# Designing a minibinder for a Streptomyces superoxide dismutase family protein

Target sequence: MNLVPAGAPIEVVQRGGHGRVSVSVRVEGLAAGRAYGAHVHQGECGGDPAAAGGHYQHREDPVQPSMDPACANPESEVWLGFTTDAHGAGAASARQSRELRSGEARSVVLHGMPGGAGARIACFTVAFEPAAVESMPFGRVSVAPVPVKSPVHRGR

Starting minibinder: MRLYYYEVTLTSPDGETYLIFRAGRDEDDARRSLATPRNLPPDFNEADWRIEVRRVKAQWQAFR

In silico complex, binder last:
Amino acid sequence: MNLVPAGAPIEVVQRGGHGRVSVSVRVEGLAAGRAYGAHVHQGECGGDPAAAGGHYQHREDPVQPSMDPACANPESEVWLGFTTDAHGAGAASARQSRELRSGEARSVVLHGMPGGAGARIACFTVAFEPAAVESMPFGRVSVAPVPVKSPVHRGR
Amino acid sequence: MRLYYYEVTLTSPDGETYLIFRAGRDEDDARRSLATPRNLPPDFNEADWRIEVRRVKAQWQAFR
């Protein structure tokens, strides 16, 4: 049984600013009326469920797998579990008092049961980056003399 | 029908950035989803905000 069909619609929104972040997810095409666990994970998806690594944690646990409640909680991790509606759509939001660290939040992983107790059933690679961090890398300096509306690449 | 994934970046006049990852058939399709107010900032204004769209190599990995 495939609990997450290939091509299931997903939308992920990251809103950052003022030293805070909010992450929202919506997934469609799932079984109706079913509870799923979901979290932001450190690594990109791969063929092995373990490739995504552990949960992203604002307060990092030096012992892995992390079971310390000071680290494994909704203020430190990004918990996005949901129960699907009658149409098989689920959504969740998480708000955090700190922005996600650059390069350390690379996927959303679904679990077959709430709270991460079930097996990882699907993984969606998405790079979460902090908002509003000015960067001065030499390779990002625009040398086009007159781009009036030229975007600076989103790597800022 | 083939779907790709897009990163849509909205930048407010104040410099606040919203990153939205969504599926679409092409870039124009990903832009058209901005007409759905569900995920837009309440003060979003297409005339005043910068909108950037790029395709990304995101995909679902389903496990058995």

All structures and binding effects here are computed predictions, not experimental observations.

## F21R/R22I/R38V

What's the binding verdict on F21R/R22I/R38V? Unfavorable: weaker predicted binding. In the starting design, F21 on the binder's second strand makes a backbone hydrogen bond with target V12 and rests against target V12 and V126. Binder R22 only grazes the target, and loop residue R38 sits near the like-charged target R26.

The variant has no reliable pose. Putting a charge among valines may outweigh any relief from repulsion, but the changes cannot be separated. The starting design remains the current lead.

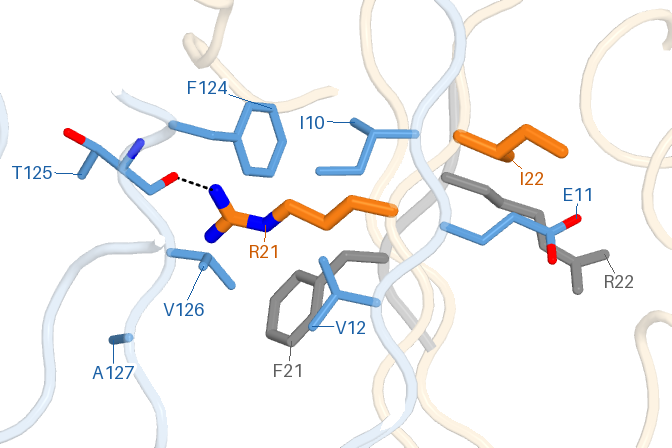
F21R and R22I near target I10, V12 and V126, with old side chains gray, new ones orange and target residues blue. Dashes in these pictures mark polar contacts in a single prediction; the discussion ignores those that don't recur across predictions.

## Y5H/W60Y/F63R

What happens to binding if we go with Y5H/W60Y/F63R? It is predicted to weaken, so the lead stands. Y5, on the binder's first strand, touches target F124. On its fourth strand, W60 fills a hydrophobic patch including target I10, V27, L110 and F124, while F63 lies against target P49 and R120 through C123. With all three rings altered, no dependable pose emerges, and no single change can be blamed.

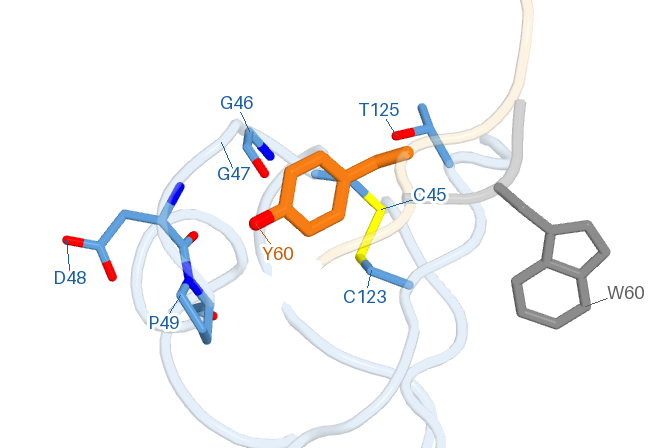
W60Y overlaid on the earlier pose, with target C45, P49 and C123.

## F63D

Does F63D make binding tighter, looser or the same? Looser, by prediction, and it is dropped. The binder's phenylalanine covers target P49, I121 and A122 and makes a backbone hydrogen bond with I121. With aspartate, the binder cannot be placed confidently. A short, charged side chain probably covers this surface poorly, and target D48 may repel it.

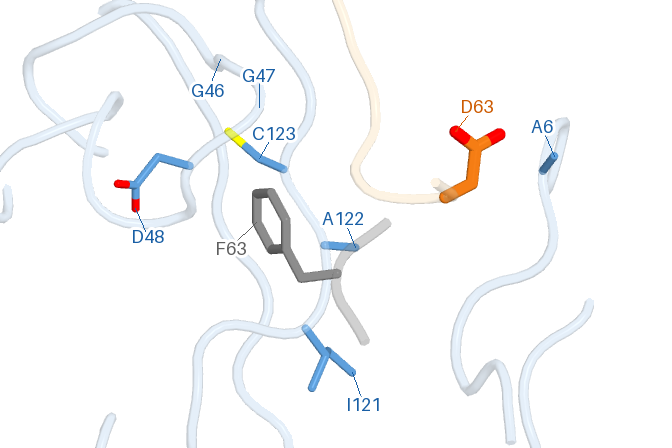
F63D overlaid on the earlier pose, near target D48, I121 and C123.

## T17V

Is T17V tolerated without loss of affinity? Yes, and predicted affinity even improves. Threonine on the binder's second strand only brushes the target. Valine packs against target A131, and its backbone hydrogen-bonds with target G16. The pose shifts, bringing binder Y5 against target I10 and giving binder E16 a hydrogen bond to target H18.

Swapping a hydroxyl for a methyl keeps the branched shape that favors strands and plausibly suits the nonpolar alanine. This variant becomes the current lead.

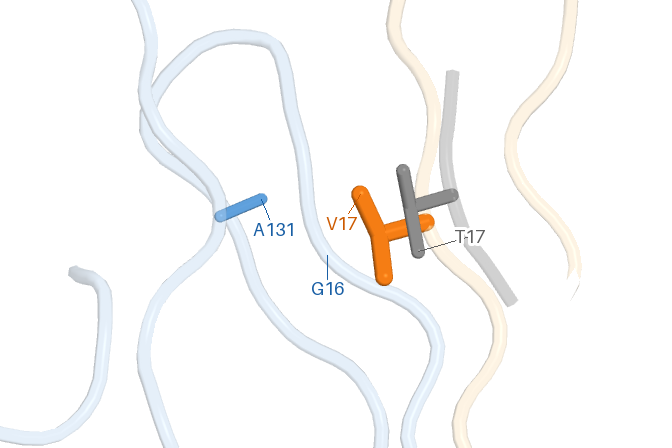
T17V beside target G16 and A131.

## Y18W/Q59W/Q61M

What's the verdict on Y18W/Q59W/Q61M? Unfavorable: binding is modelled as weaker, and the lead holds. Binder Y18 hydrogen-bonds to target R15, binder Q61 hydrogen-bonds to the backbones of target G46 and C123, and binder Q59 makes only glancing contact. The variant's placement is uncertain. Lost polar groups or crowding by the tryptophans could be responsible.

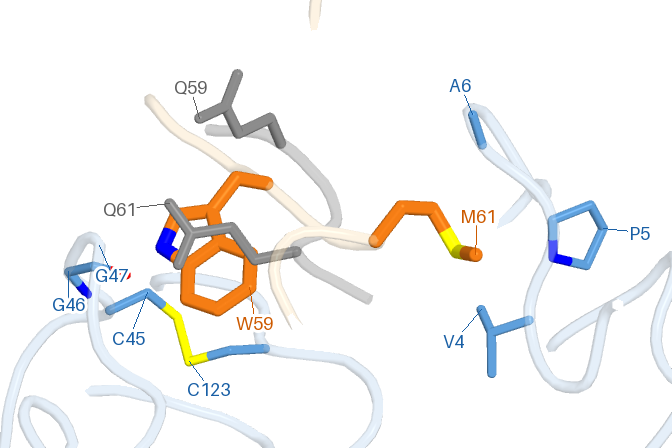
Q61M and Q59W with target C45, G46 and C123.

## E7D

What happens if we go with E7D? Predicted binding gets weaker, so glutamate stays. On the binder's first strand, E7 only skims target A127. Aspartate keeps the charge, yet gives no trustworthy pose. The contacts do not explain this, although aspartate is generally less comfortable in strands.

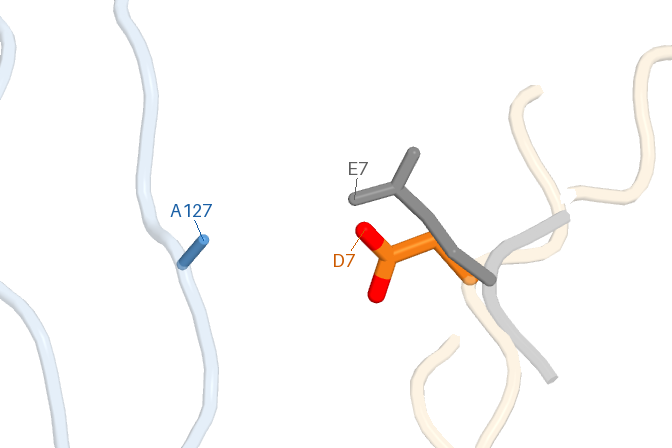
E7D near target A127.

## R22W/Q61R/F63Q

Tighter, looser or the same with R22W/Q61R/F63Q? Much looser in the prediction, and the changes are discarded. In the current lead, binder R22 forms a salt bridge with target E11, which tryptophan cannot replace. The variant also removes the binder's F63 ring and puts a charge at position 61, beside target C45 and G46. It finds no convincing pose, and any of these changes may contribute.

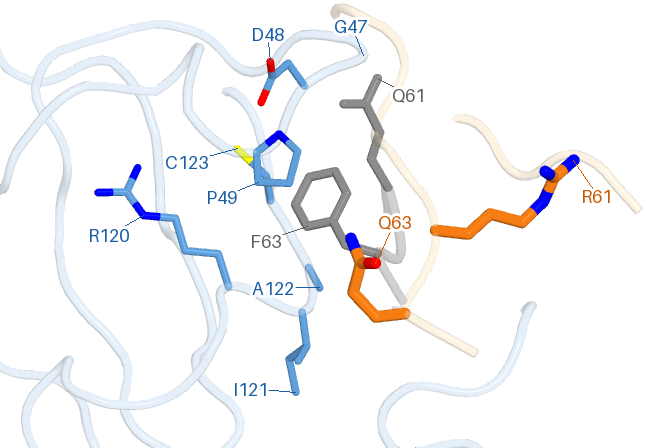
F63Q and Q61R near target D48, P49, R120 and C123.

## E16K/Q59T/F63L

Is E16K/Q59T/F63L tolerated without loss of affinity? No, predicted affinity falls sharply, and the lead is unchanged. Binder E16 forms a salt bridge with target R15 and a hydrogen bond to target H18, so lysine would turn attraction into repulsion. On the binder, leucine also offers less surface than F63, while Q59 has little contact to lose. Without a credible pose or separate changes, these remain possible explanations.

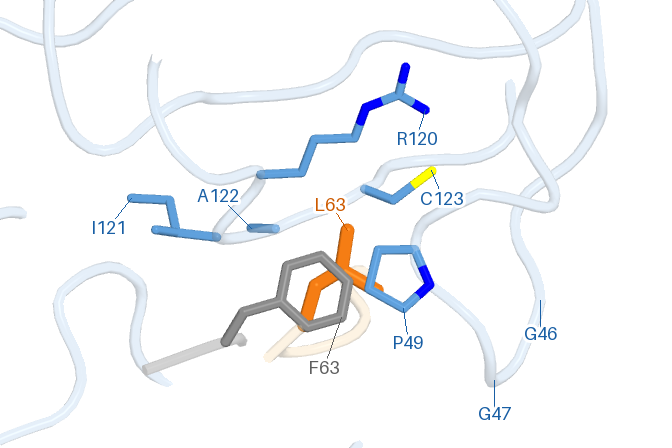
F63L near target P49, R120 and I121.

## L19R/W60Y/A62L

What's the binding verdict on L19R/W60Y/A62L? Favorable: stronger predicted binding, making this the current lead. Binder R19 keeps leucine's packing and backbone pairing with target Q14 and adds a hydrogen bond to the backbone of target E129. Binder Y60 covers less than tryptophan, resting on target P9, I10, A122 and F124. Binder L62, like alanine, hardly engages the target.

As the pose shifts, binder F21 reaches target F124 and binder Q59 pairs backbones with target T125, while binder Y5 leaves target I10 and binder F63 leaves target D48. Better strand pairing may explain the gain, but no one change earns the credit. W60Y, earlier part of a weaker variant, is evidently acceptable in this company.

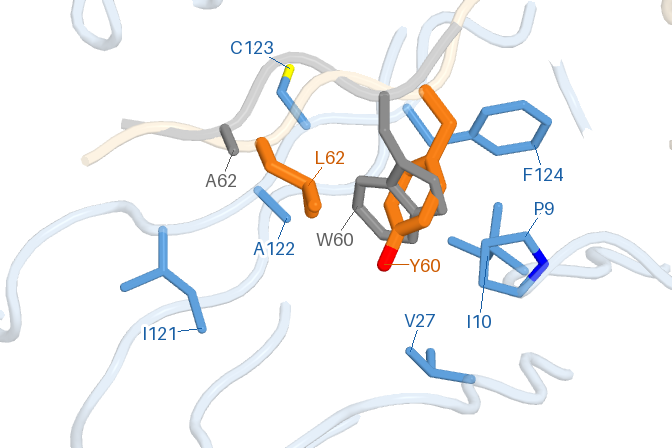
W60Y and A62L with target P9, I10, A122 and F124.

## R64Q

What happens to binding with R64Q? Nothing much; the prediction is roughly unchanged. The binder's terminal arginine has no lasting contact, and glutamine only brushes target N2. Binder Y5 and Y60 pick up contacts with target I10 and A8, respectively, without evident benefit. The lead keeps R64.

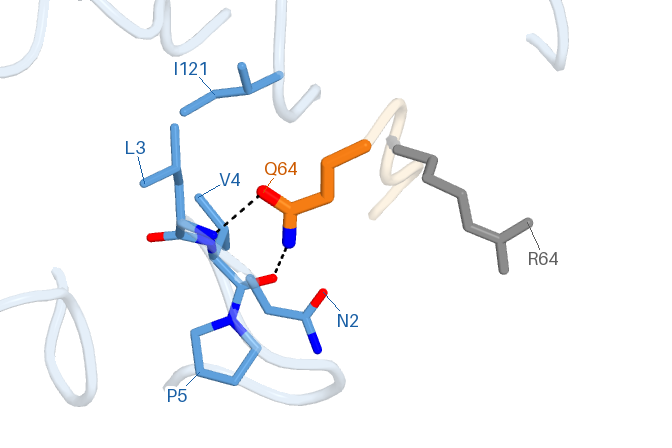
R64Q near target N2, L3 and V4.

## Y18F/A47G/Y60S

Is binding tighter, looser or the same with Y18F/A47G/Y60S? Looser, as modelled, so none is kept. Binder F18 still lies against target R15 but lacks the hydroxyl for a hydrogen bond. Binder S60 retains only F124 from tyrosine's target patch, and binder loop position 47 stays out of contact.

The pose moves, and despite some new contacts, binder Y5 and F21 both lose target F124. Thinner hydrophobic cover and the missing hydrogen bond are both plausible causes.

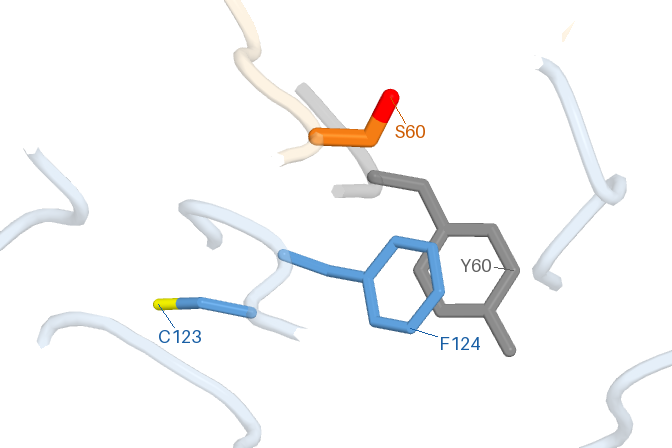
Y60S near target C123 and F124, with the old binder overlaid on the new pose.

## P37N

Is P37N tolerated without loss of affinity? Yes, and computed affinity rises, so it joins the current lead. The proline in this binder loop makes no steady contact, and asparagine merely grazes target E11. Nearby, however, binder N39 gives up its hydrogen bond to target E11, forms one to target S24 and settles against target V13. Removing proline's backbone constraint may let the loop fit better.

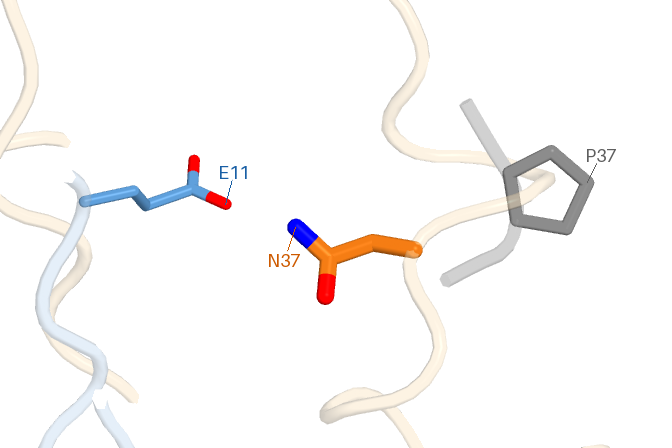
P37N near target E11.

## F63Y

What's the verdict on F63Y? Indifferent: no real change in predicted binding, so F63 stays. The binder's tyrosine preserves most of the packing and the backbone bond with target I121. It trades contact with target R120 for D48 and adds a hydrogen bond to the backbone of target G46. The shared ring appears to matter more than the hydroxyl.

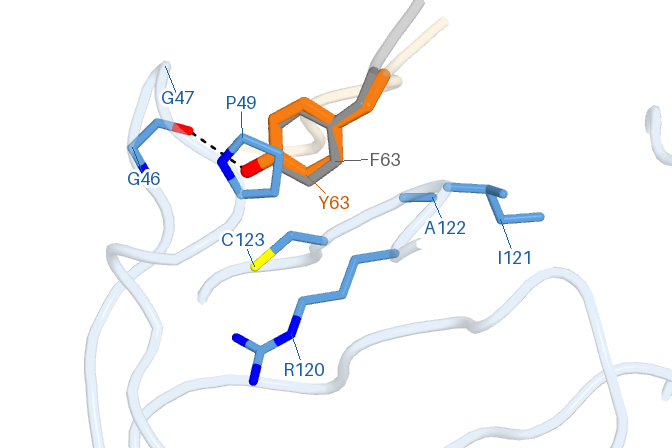
F63Y with target G46, P49, R120 and I121.

## F21N/Q61R/L62V

What happens if we go with F21N/Q61R/L62V? Binding is expected to weaken, and the lead stands. Binder N21 keeps its backbone bond with target V12 but no longer packs against it. Binder R61 still pairs with target C123 but loses the hydrogen bond to target G46. Binder V62 gains contact with target V4, while binder Y60 loses target A122. Backbone pairing survives at positions 21 and 61, suggesting that side-chain fit matters too.

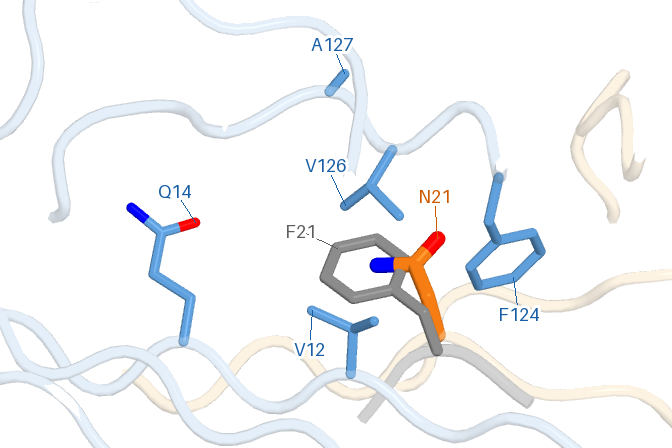
F21N beside target V12, F124 and V126.

## F21D/R22Y/F63L

Does F21D/R22Y/F63L bind tighter, looser or the same? Far looser, by prediction, and it is set aside. The binder loses the rings that cover target V12 and P49, along with its salt bridge to target E11. No reliable pose remains. An acid facing hydrophobic residues is likely costly, though its share is unknown.

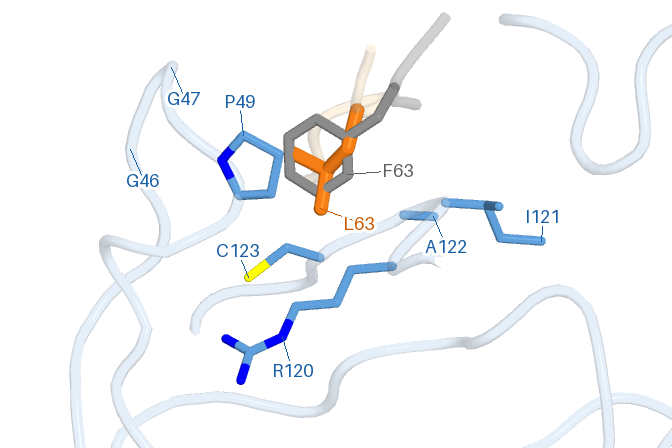
F63L with target P49, I121 and C123.

## F63D

Is F63D tolerated in the current lead? No, predicted affinity drops steeply, so phenylalanine stays. This time there is a pose to inspect, though a shifted one. Binder D63 touches only target I121 and loses its backbone bond there. Despite some gains elsewhere, the binder also loses its Q59 pairing with target T125, its Y5 contact with target F124 and its N39 bond to target S24. The ring seems to anchor more than its immediate neighborhood.

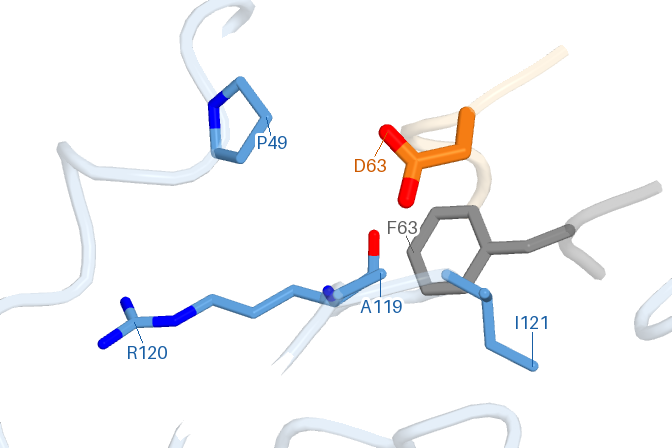
F63D near target P49, R120 and I121, with the old binder overlaid on the new pose.

## Y5Q/V17Q/Q59M

What's the binding verdict on Y5Q/V17Q/Q59M? Unfavorable: much weaker predicted binding, leaving the lead in place. Binder Q17 and M59 keep their backbone bonds with target G16 and T125, but Q17 loses target A131 and binder Q5 loses target F124. Binder F21 also leaves F124, and binder N39 loses its bond to target S24. Reduced nonpolar packing is a reasonable explanation, though no change is isolated.

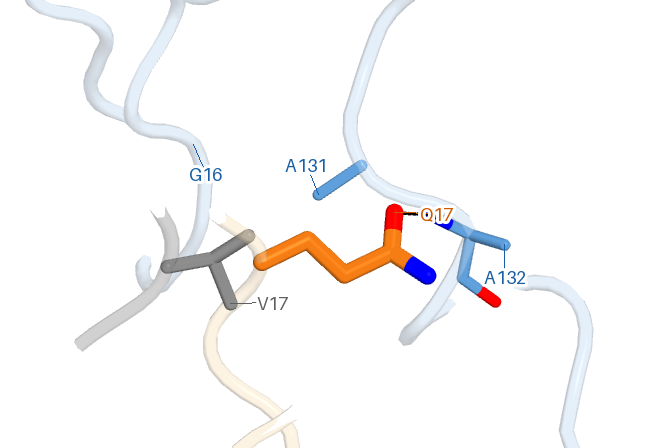
V17Q beside target G16 and A131.

## R19K

What happens to binding with R19K? Very little; it is predicted to stay about the same, and R19 is retained. The binder's lysine keeps the backbone pairing with target Q14 but drops the hydrogen bond to target E129, suggesting that this bond adds little.

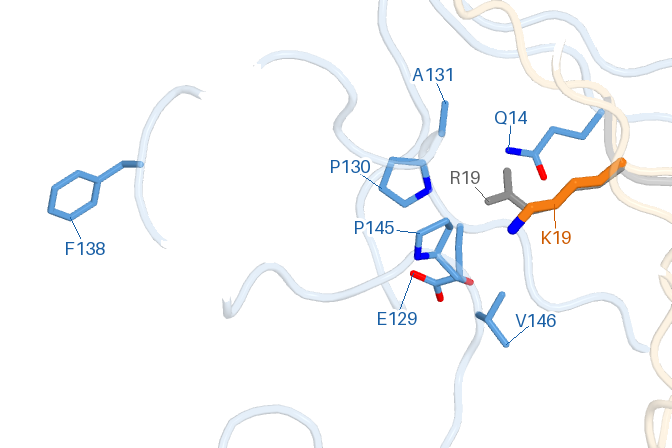
R19K near target Q14 and E129.

## What this target wants

The best design carries T17V/L19R/P37N/W60Y/A62L. It has a confidently modelled interface and is predicted to bind far better than the start.

Final sequence: MRLYYYEVTLTSPDGEVYRIFRAGRDEDDARRSLATNRNLPPDFNEADWRIEVRRVKAQYQLFR

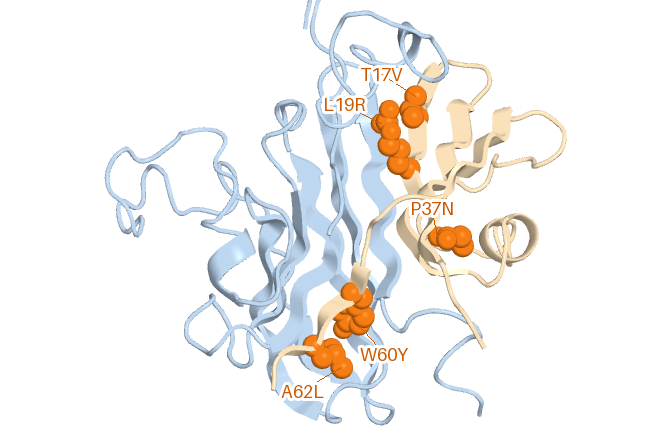
The final complex, with the target pale blue, the binder pale orange and side chains changed from the start as orange spheres.

The predictions favor backbone pairing along two binder strands: positions 17, 19 and 21 with target G16, Q14 and V12, and positions 59, 61 and 63 with target T125, C123 and I121.

On the binder, the clearest preferences are phenylalanine or tyrosine at 63, valine over threonine at 17, and asparagine over proline at 37. Arginine and lysine serve about equally at 19. Combined changes suggest, less firmly, keeping aromatic residues at 5, 21 and 60 around target F124, along with the polar partners: binder E16 and Y18 for target R15, binder R22 for target E11, and binder Q61 for target G46.

The predictions argue against aspartate at binder positions 63 and 7, and against trading nonpolar packing for small or polar side chains, even where backbone pairing survives.